Scientist: How does a nanobody grip a site where greasy side chains lie among polar and charged ones, spread over helices and loops? The target is the serum response factor homolog from the Meloidogyne incognita group.

Target sequence: GAGSSNCILLPNGKKTKGRVKIKMEYIGNKLRRYTTFSKRKTGIMKKANELSTLTGTQVLLLVASETGHVYAFATSKLKPMILSEPGKQLIQNCLNATEVFPLFPF

Starting nanobody: QVQLQESGGGLVQAGGSLRLSCAASAATSSILVVGWYRQAPGKERAAAAAALGNVLIYAADSVKGRFTISRDNAKNTVYLQMNSLKPEDTAVYYCAAFFLTEDGRFYWGQGTQVTVSS

This is the structural model for those sequences.
Amino acid sequence: GAGSSNCILLPNGKKTKGRVKIKMEYIGNKLRRYTTFSKRKTGIMKKANELSTLTGTQVLLLVASETGHVYAFATSKLKPMILSEPGKQLIQNCLNATEVFPLFPF
Amino acid sequence: QVQLQESGGGLVQAGGSLRLSCAASAATSSILVVGWYRQAPGKERAAAAAALGNVLIYAADSVKGRFTISRDNAKNTVYLQMNSLKPEDTAVYYCAAFFLTEDGRFYWGQGTQVTVSS
């Protein structure tokens, strides 16, 4: 069948349906950062649910936005970590503390 | 169902060190989170330090850099190491731990008194 023999040029710097690699660095633009946060948070939450459902594993996932709002996914044995008063208090204490430790102590 | 019992409190001079123990009636290898809380005279009980697994994840600004948490699973015991103690560290200290069990709850110890003299 007849078809275009030339590629379609897409604007540089835009995400497309093609193979565009995302730079792994802090996103300076606030709107783009919030949009990326929302999409990535939704994706990781879905994966956590799939992992726990498919394999019967216990999962606790906490995501704190830059404004301090906390989103959580927790399976049954781990729900009390976020629903009990000591657990909620600990999460709040951690989020309110000045930085004391590296988040990834390897 | 789980029993926690603190020990090791006492009187210590400012600048000194003290190690508190929290003995558990259940396997400490199953502790997800352990916290050390303290209640100073006339104040409400507040978290001083907490660890997720073996990693310190919280310390109050007043104890930052001076308190660390460890455990010995062979003895089913959790420790709070307190260094460079100050009179304002005077309080009753409680351990609280979340065990990965069907009930899924925090358990509390009975408390041990620490008094830091100037």

Colleague: It has to cover nonpolar surface without leaving buried polar groups unpaired. Every structure and outcome here is computed, not measured. All substitutions are in the binder, and each mutant is compared with the baseline, the best design so far. Numbering is sequential along each chain, not by an antibody scheme.

Scientist: In CDR3, Phe106 rests against the target's Met81, Pro86 and Gly87. Would switching to F106L improve our design?

Colleague: No, a setback is predicted, and the mutant has no reliable pose. Leucine may cover this patch less well than a flat ring.

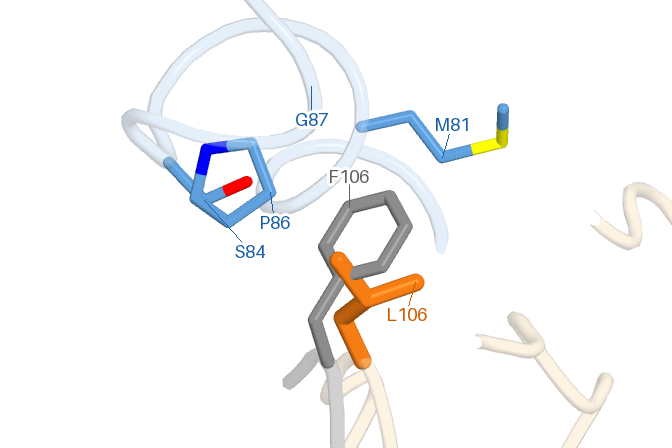
F106L beside target Met81, Ser84, Pro86 and Gly87, with the old side chain gray, the new one orange and target residues blue. In every panel, a dashed line is a polar contact in that particular model; some don't hold up in repeat predictions, and the text doesn't count them.

Scientist: Asp103 in CDR3 has no consistent target contact. Does D103N bind less well than the baseline?

Colleague: No, about as well in the prediction. Asparagine finds no steady partner either, so the charge seems unimportant. Asp103 stays.

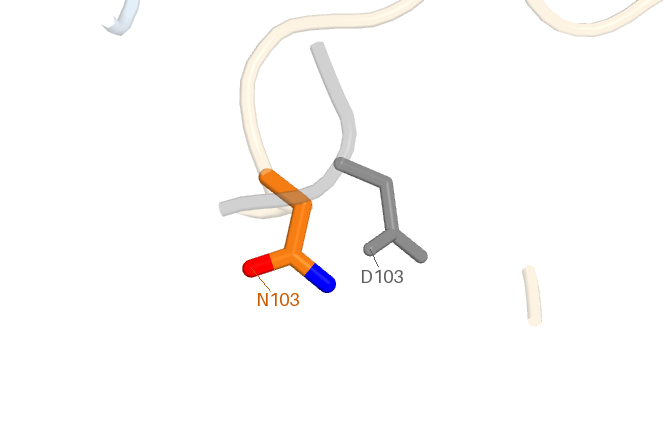
D103N, with no target residue near enough to draw.

Scientist: F106Q puts an amide in place of the ring on target Met81, Pro86 and Gly87. Should I expect a boost?

Colleague: No, expect a decline. The binder's placement becomes uncertain, and polar glutamine is probably a poor match for that nonpolar surface.

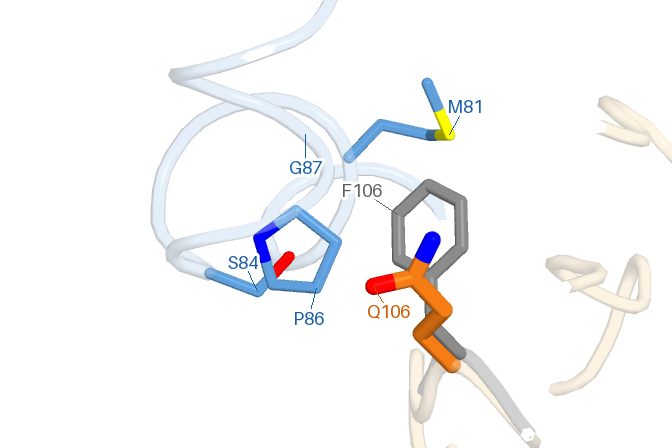
F106Q laid onto the earlier pose, near target Met81, Pro86 and Gly87.

Scientist: Phe98 in CDR3 meets target Pro80 and Met81, next to the patch under binder Phe106. How would you describe the impact of F98L with F106L?

Colleague: Negative, most likely, with no dependable pose. F106L is unfavorable alone, so the part F98L plays is unknown.

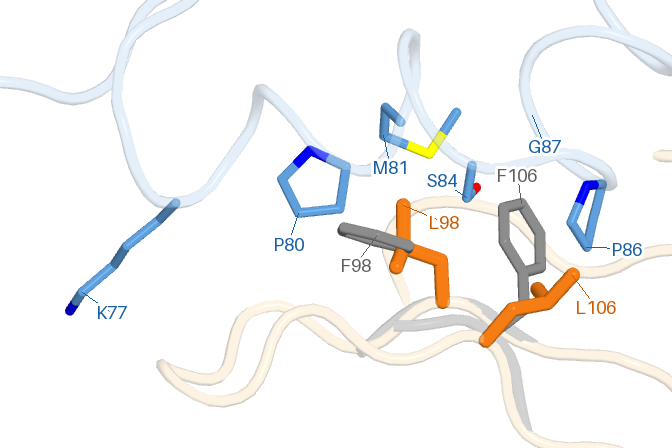
F98L and F106L laid onto the earlier pose, near target Pro80, Met81 and Pro86.

Scientist: Leu56 in CDR2 lies against target Phe101. Would L56Y be an improvement?

Colleague: No, it's predicted to be a lateral change, so Leu56 stays. Tyrosine keeps that contact, suggesting either side chain serves. Elsewhere, gains include hydrogen bonds to target Pro86 and Gln89, while contact with target Ala97 is lost.

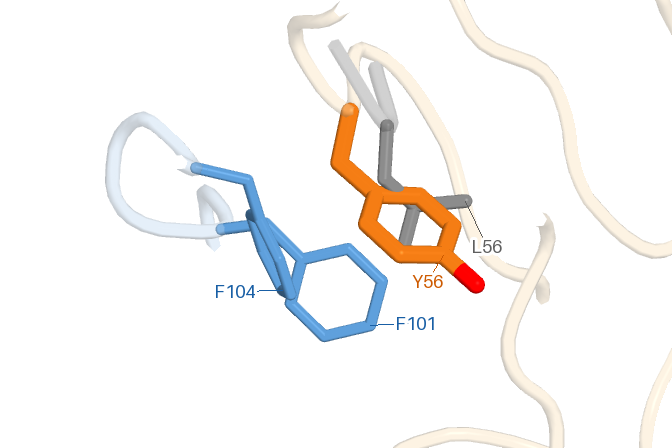
L56Y beside target Phe101 and Phe104.

Scientist: Glu102 in CDR3 only grazes target Lys77. Does E102W bind less well?

Colleague: Yes, weaker binding is predicted, and no clear pose emerges. Added bulk or losing a negative charge near lysine could be responsible.

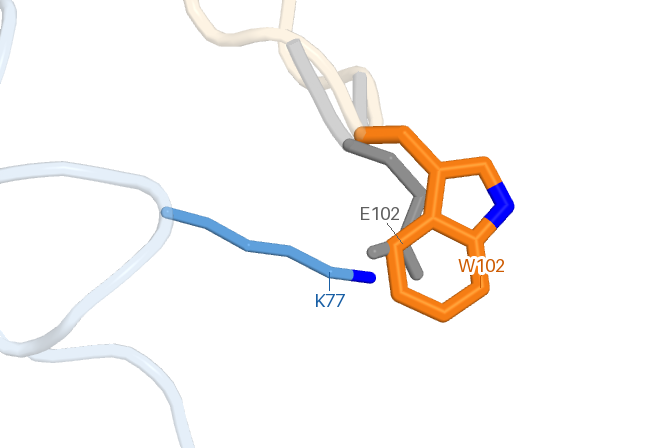
E102W laid onto the earlier pose, near target Lys77.

Scientist: Thr101 in CDR3 also brushes target Lys77. Should I expect a boost from T101Q combined with F106L, which removes the ring over target Met81?

Colleague: No, expect weaker binding. The arrangement is unresolved, and F106L alone could account for the decline.

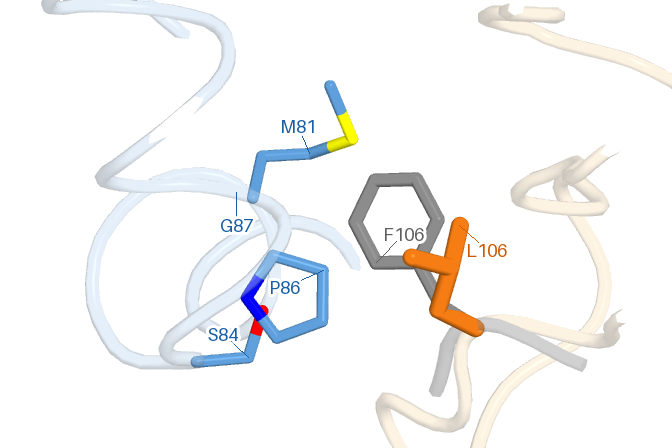
F106L beside target Met81, Ser84, Pro86 and Gly87.

Scientist: Gly104 in CDR3 skims target Lys77 and Pro80, while binder Phe98 covers target Pro80 and Met81. What is the impact of F98L with G104I?

Colleague: Most likely negative. Without a trustworthy pose or either substitution alone, I can't separate the lost ring from possible crowding in the loop.

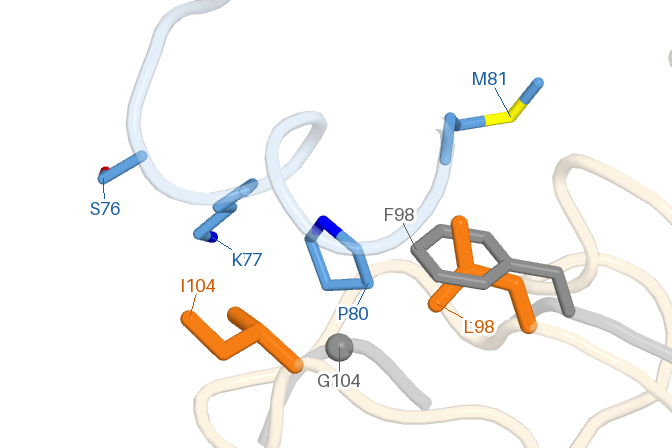
F98L and G104I near target Lys77, Pro80 and Met81.

Scientist: Ala59 in CDR2 touches target Phe101. Would trading the baseline for A59P help?

Colleague: No, the prediction is a sideways move, and Ala59 stays. The pose is uncertain, so contacts can't explain the apparent tolerance.

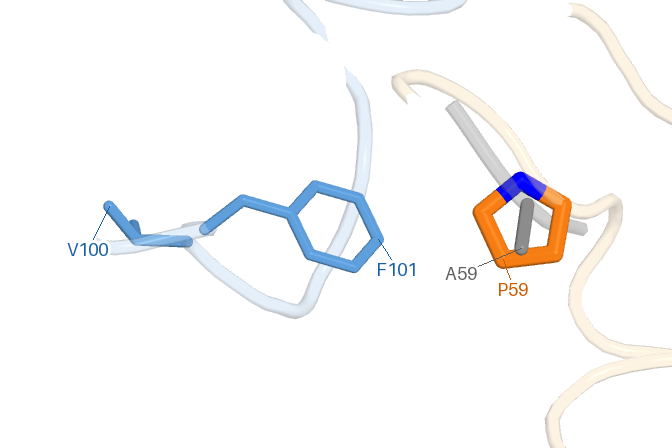
A59P beside target Val100 and Phe101.

Scientist: Leu32 in CDR1 leans on target Met81. Does L32Y weaken binding?

Colleague: Yes, according to the prediction. The complex is poorly defined, but a larger side chain with a polar tip may not fit there.

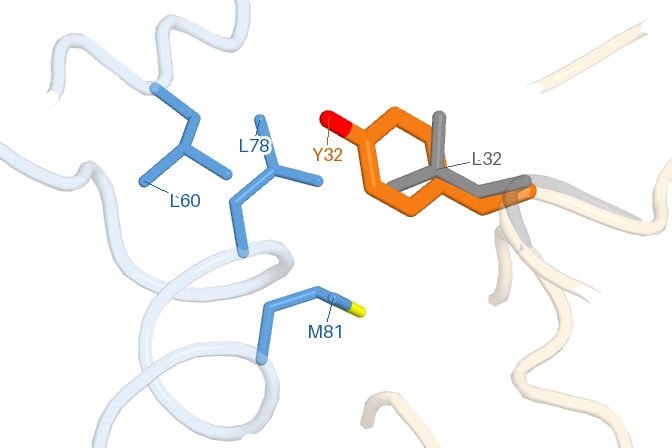
L32Y laid onto the earlier pose, near target Leu60, Leu78 and Met81.

Scientist: Its CDR1 neighbor Val33 also contacts target Met81. Should I expect V33F to boost binding?

Colleague: No, a decline is likely. No convincing pose appears, perhaps because phenylalanine overfills a space suited to valine.

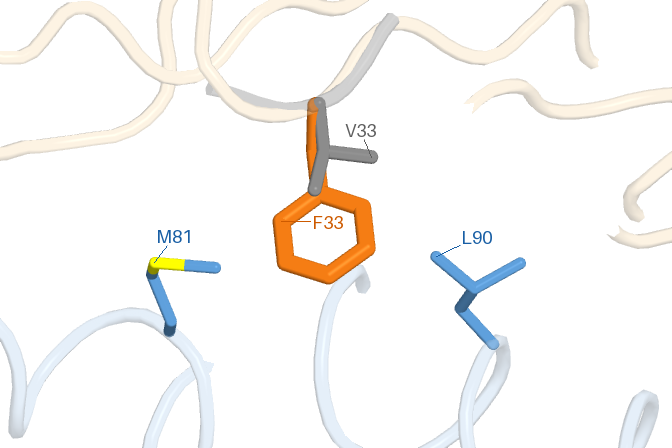
V33F beside target Met81 and Leu90.

Scientist: Val55 in CDR2 has no regular partner, and binder Phe106 still covers target Met81, Pro86 and Gly87. How would you describe V55L with F106W?

Colleague: Positive, most likely, and this becomes the baseline. Trp106 keeps that packing and hydrogen-bonds to the backbone of target Met81, while Leu55 reaches target Pro102. Binder Tyr37 and Ala47 gain hydrogen bonds to target Pro86 and Gln89, respectively. Tryptophan's broad ring and NH donor plausibly suit the patch, but neither substitution can take sole credit.

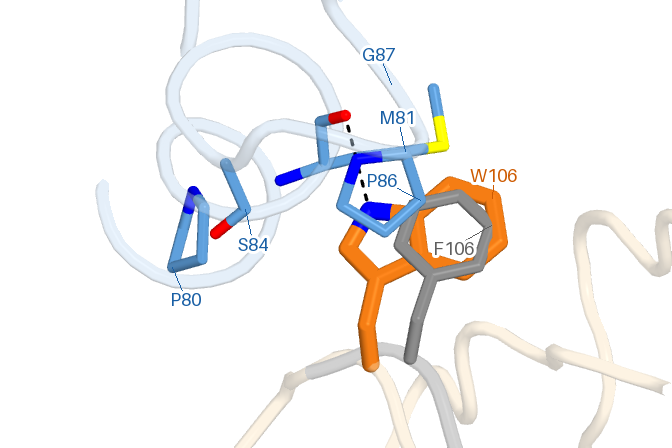
F106W beside target Met81, Ser84, Pro86 and Gly87.

Scientist: Binder Gly104 scarcely reaches target Lys77 and Pro80. Would G104P improve on the new baseline?

Colleague: Yes, an improvement is predicted, and it carries forward. Pro104 settles against target Lys77. Its compact ring may also stiffen CDR3 in a useful shape.

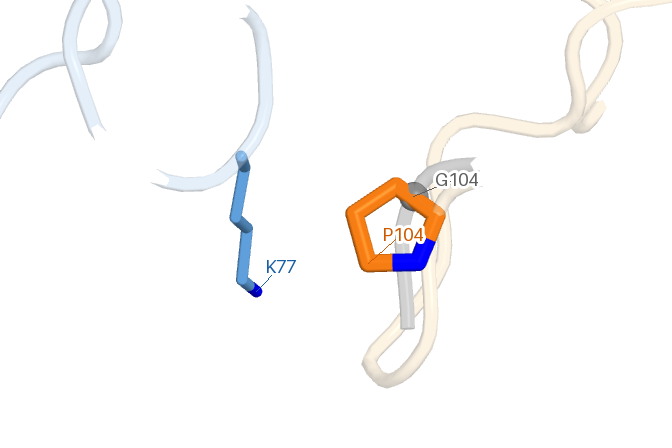
G104P beside target Lys77.

Scientist: Tyr58 in CDR2 sits on target Leu90, Asn93 and Cys94. Does Y58F bind less well?

Colleague: No, modelled binding is about equal, and Tyr58 stays. Phenylalanine keeps those contacts, though binder Leu55 loses one with target Phe104. The hydroxyl looks dispensable.

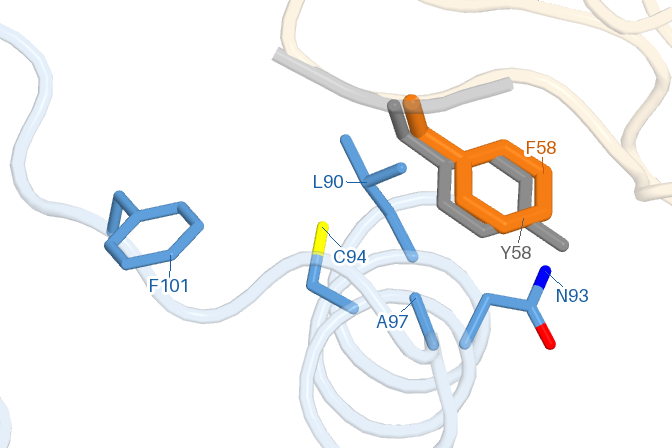
Y58F beside target Leu90, Asn93 and Cys94.

Scientist: Ala50 in CDR2 touches target Leu90. Should I expect a boost from A50Y?

Colleague: Yes, a boost is likely, and it joins the baseline. Tyr50 packs against target Leu90 and Asn93, hydrogen-bonding to Asn93 and the Leu90 backbone. Binder Val33 now reaches Leu90 too, and binder Trp106 bonds to target Ser84, although binder Tyr37 loses its contacts with target Pro86 and Gln89. The ring probably fills space that alanine leaves empty while bringing a polar group within reach of the helix.

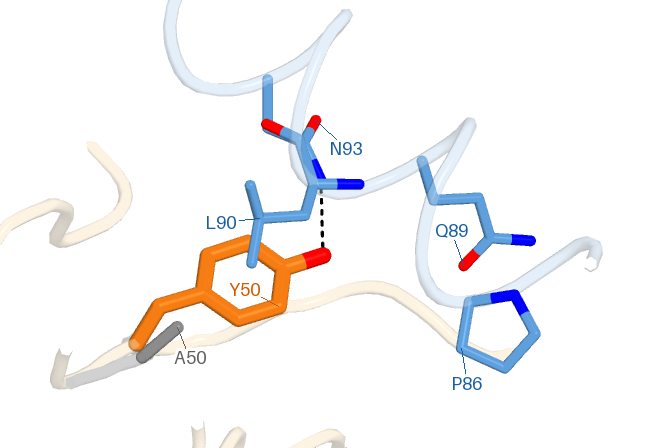
A50Y beside target Gln89, Leu90 and Asn93.

Scientist: Ile57 in CDR2 lightly brushes target Cys94 and Phe101, and binder Phe98 covers target Pro80 and Met81. What impact does I57V with F98V have?

Colleague: Strongly negative, most likely, with no credible pose. I suspect the lost ring, given its firmer contacts, but the two effects aren't separated.

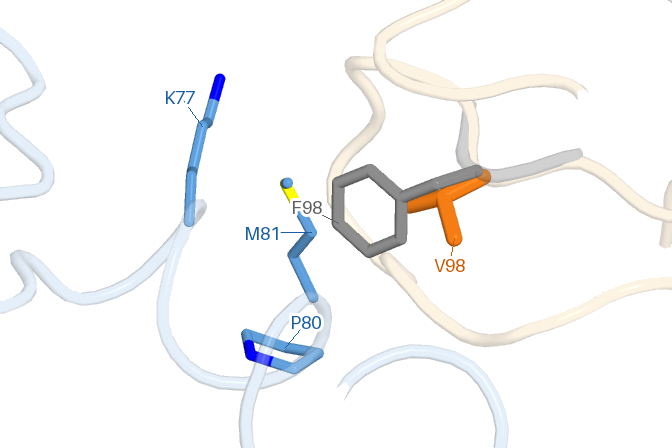
F98V laid onto the earlier pose, near target Lys77, Pro80 and Met81.

Scientist: Binder Tyr50 both packs and hydrogen-bonds with target Leu90 and Asn93. Would moving to Y50M improve things?

Colleague: No, a large setback is predicted. Met50 retains only the Leu90 packing. Binder Ile57 gains contact there, but binder Tyr58 loses target Cys94 and Ala97, and binder Asp61 loses its bond to target Thr98. Hydrophobicity alone apparently can't replace the ring and hydroxyl.

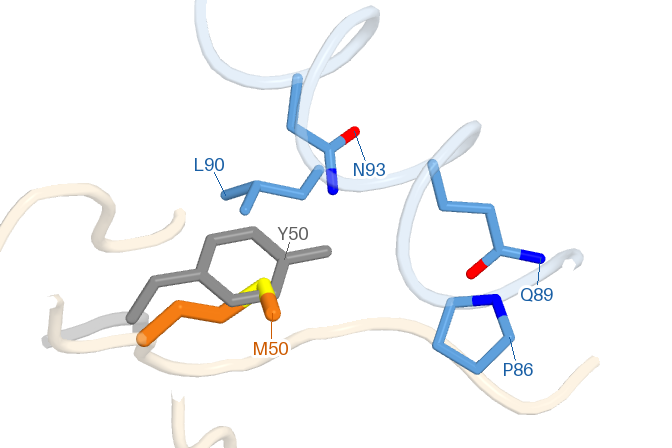
Y50M beside target Gln89, Leu90 and Asn93.

Scientist: In this baseline, binder Tyr58 lies along target Asn93, Cys94 and Ala97. Does Y58K bind less well?

Colleague: Yes, far less well in the prediction. Lys58 merely grazes target Val100. Binder Tyr37 regains its contacts, but binder Tyr50 and Leu56 stop packing against target Asn93 and Phe101, respectively. Since phenylalanine is tolerated, the ring is probably what matters.

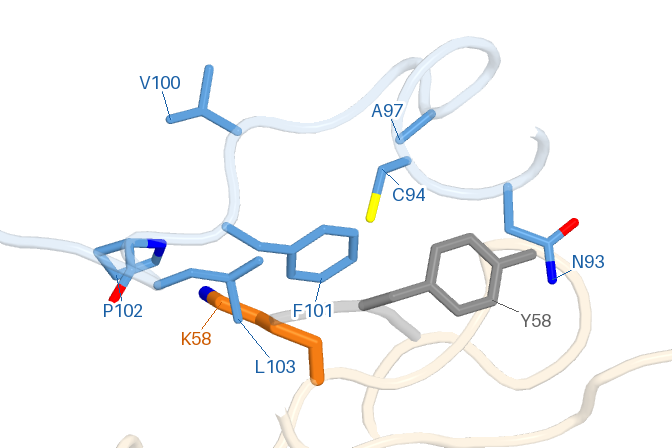
Y58K near target Asn93, Cys94, Ala97 and Val100.

Scientist: Binder Trp106 covers target Met81, Pro86 and Gly87, bonding to the target's Ser84 and Met81 backbone. Should I expect W106R to boost binding?

Colleague: No, expect a steep decline, with the binder no longer reliably placed. Arginine can donate hydrogen bonds, but its charged, flexible chain seems a poor replacement for an aromatic face.

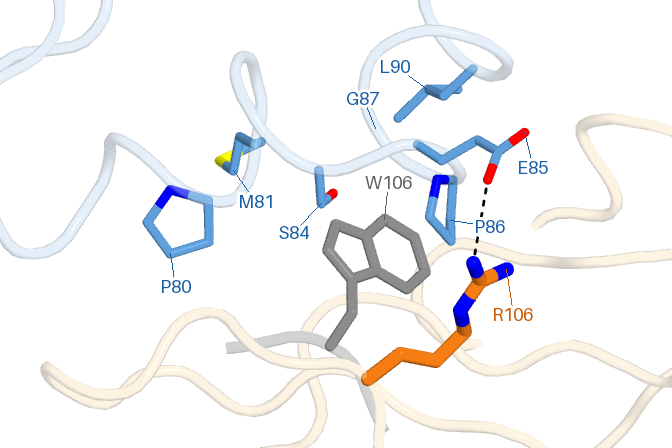
W106R near target Met81, Ser84, Pro86 and Gly87.

Scientist: Which design comes out best overall?

Colleague: The one carrying A50Y, V55L, G104P and F106W. It is predicted to bind far better than the start, with moderate confidence in the modelled interface.

Its sequence is: QVQLQESGGGLVQAGGSLRLSCAASAATSSILVVGWYRQAPGKERAAAAYALGNLLIYAADSVKGRFTISRDNAKNTVYLQMNSLKPEDTAVYYCAAFFLTEDPRWYWGQGTQVTVSS

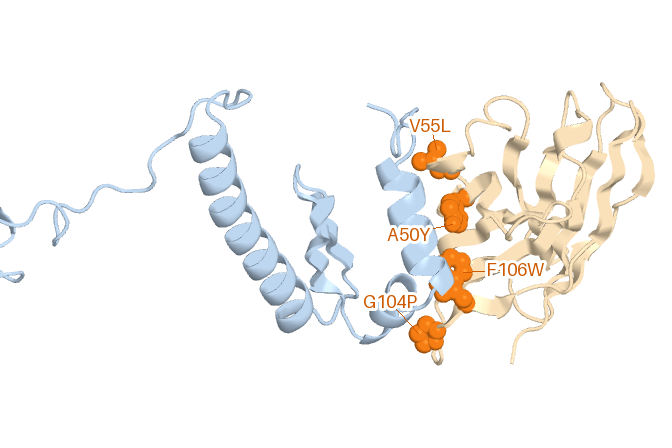
The whole final complex, with the target pale blue, the binder pale orange and side chains that differ from the start as orange spheres.

Scientist: So what does this target want from a binder?

Colleague: The predictions favor aromatic rings along its helices, some with hydrogen-bonding groups. On the binder, that means tryptophan at 106 over target Met81, Pro86 and Gly87, tyrosine at 50 against target Leu90 and Asn93, and tyrosine or phenylalanine at 58. They also favor binder Pro104 beside target Lys77, and aliphatic Leu32 and Val33 around target Met81. Keeping binder Phe98 looks prudent, though that evidence, like the gain with Trp106 and Leu55, comes from paired substitutions.

They disfavor nonaromatic replacements at 106, methionine at 50, lysine at 58, and bulky rings at 32, 33 or 102.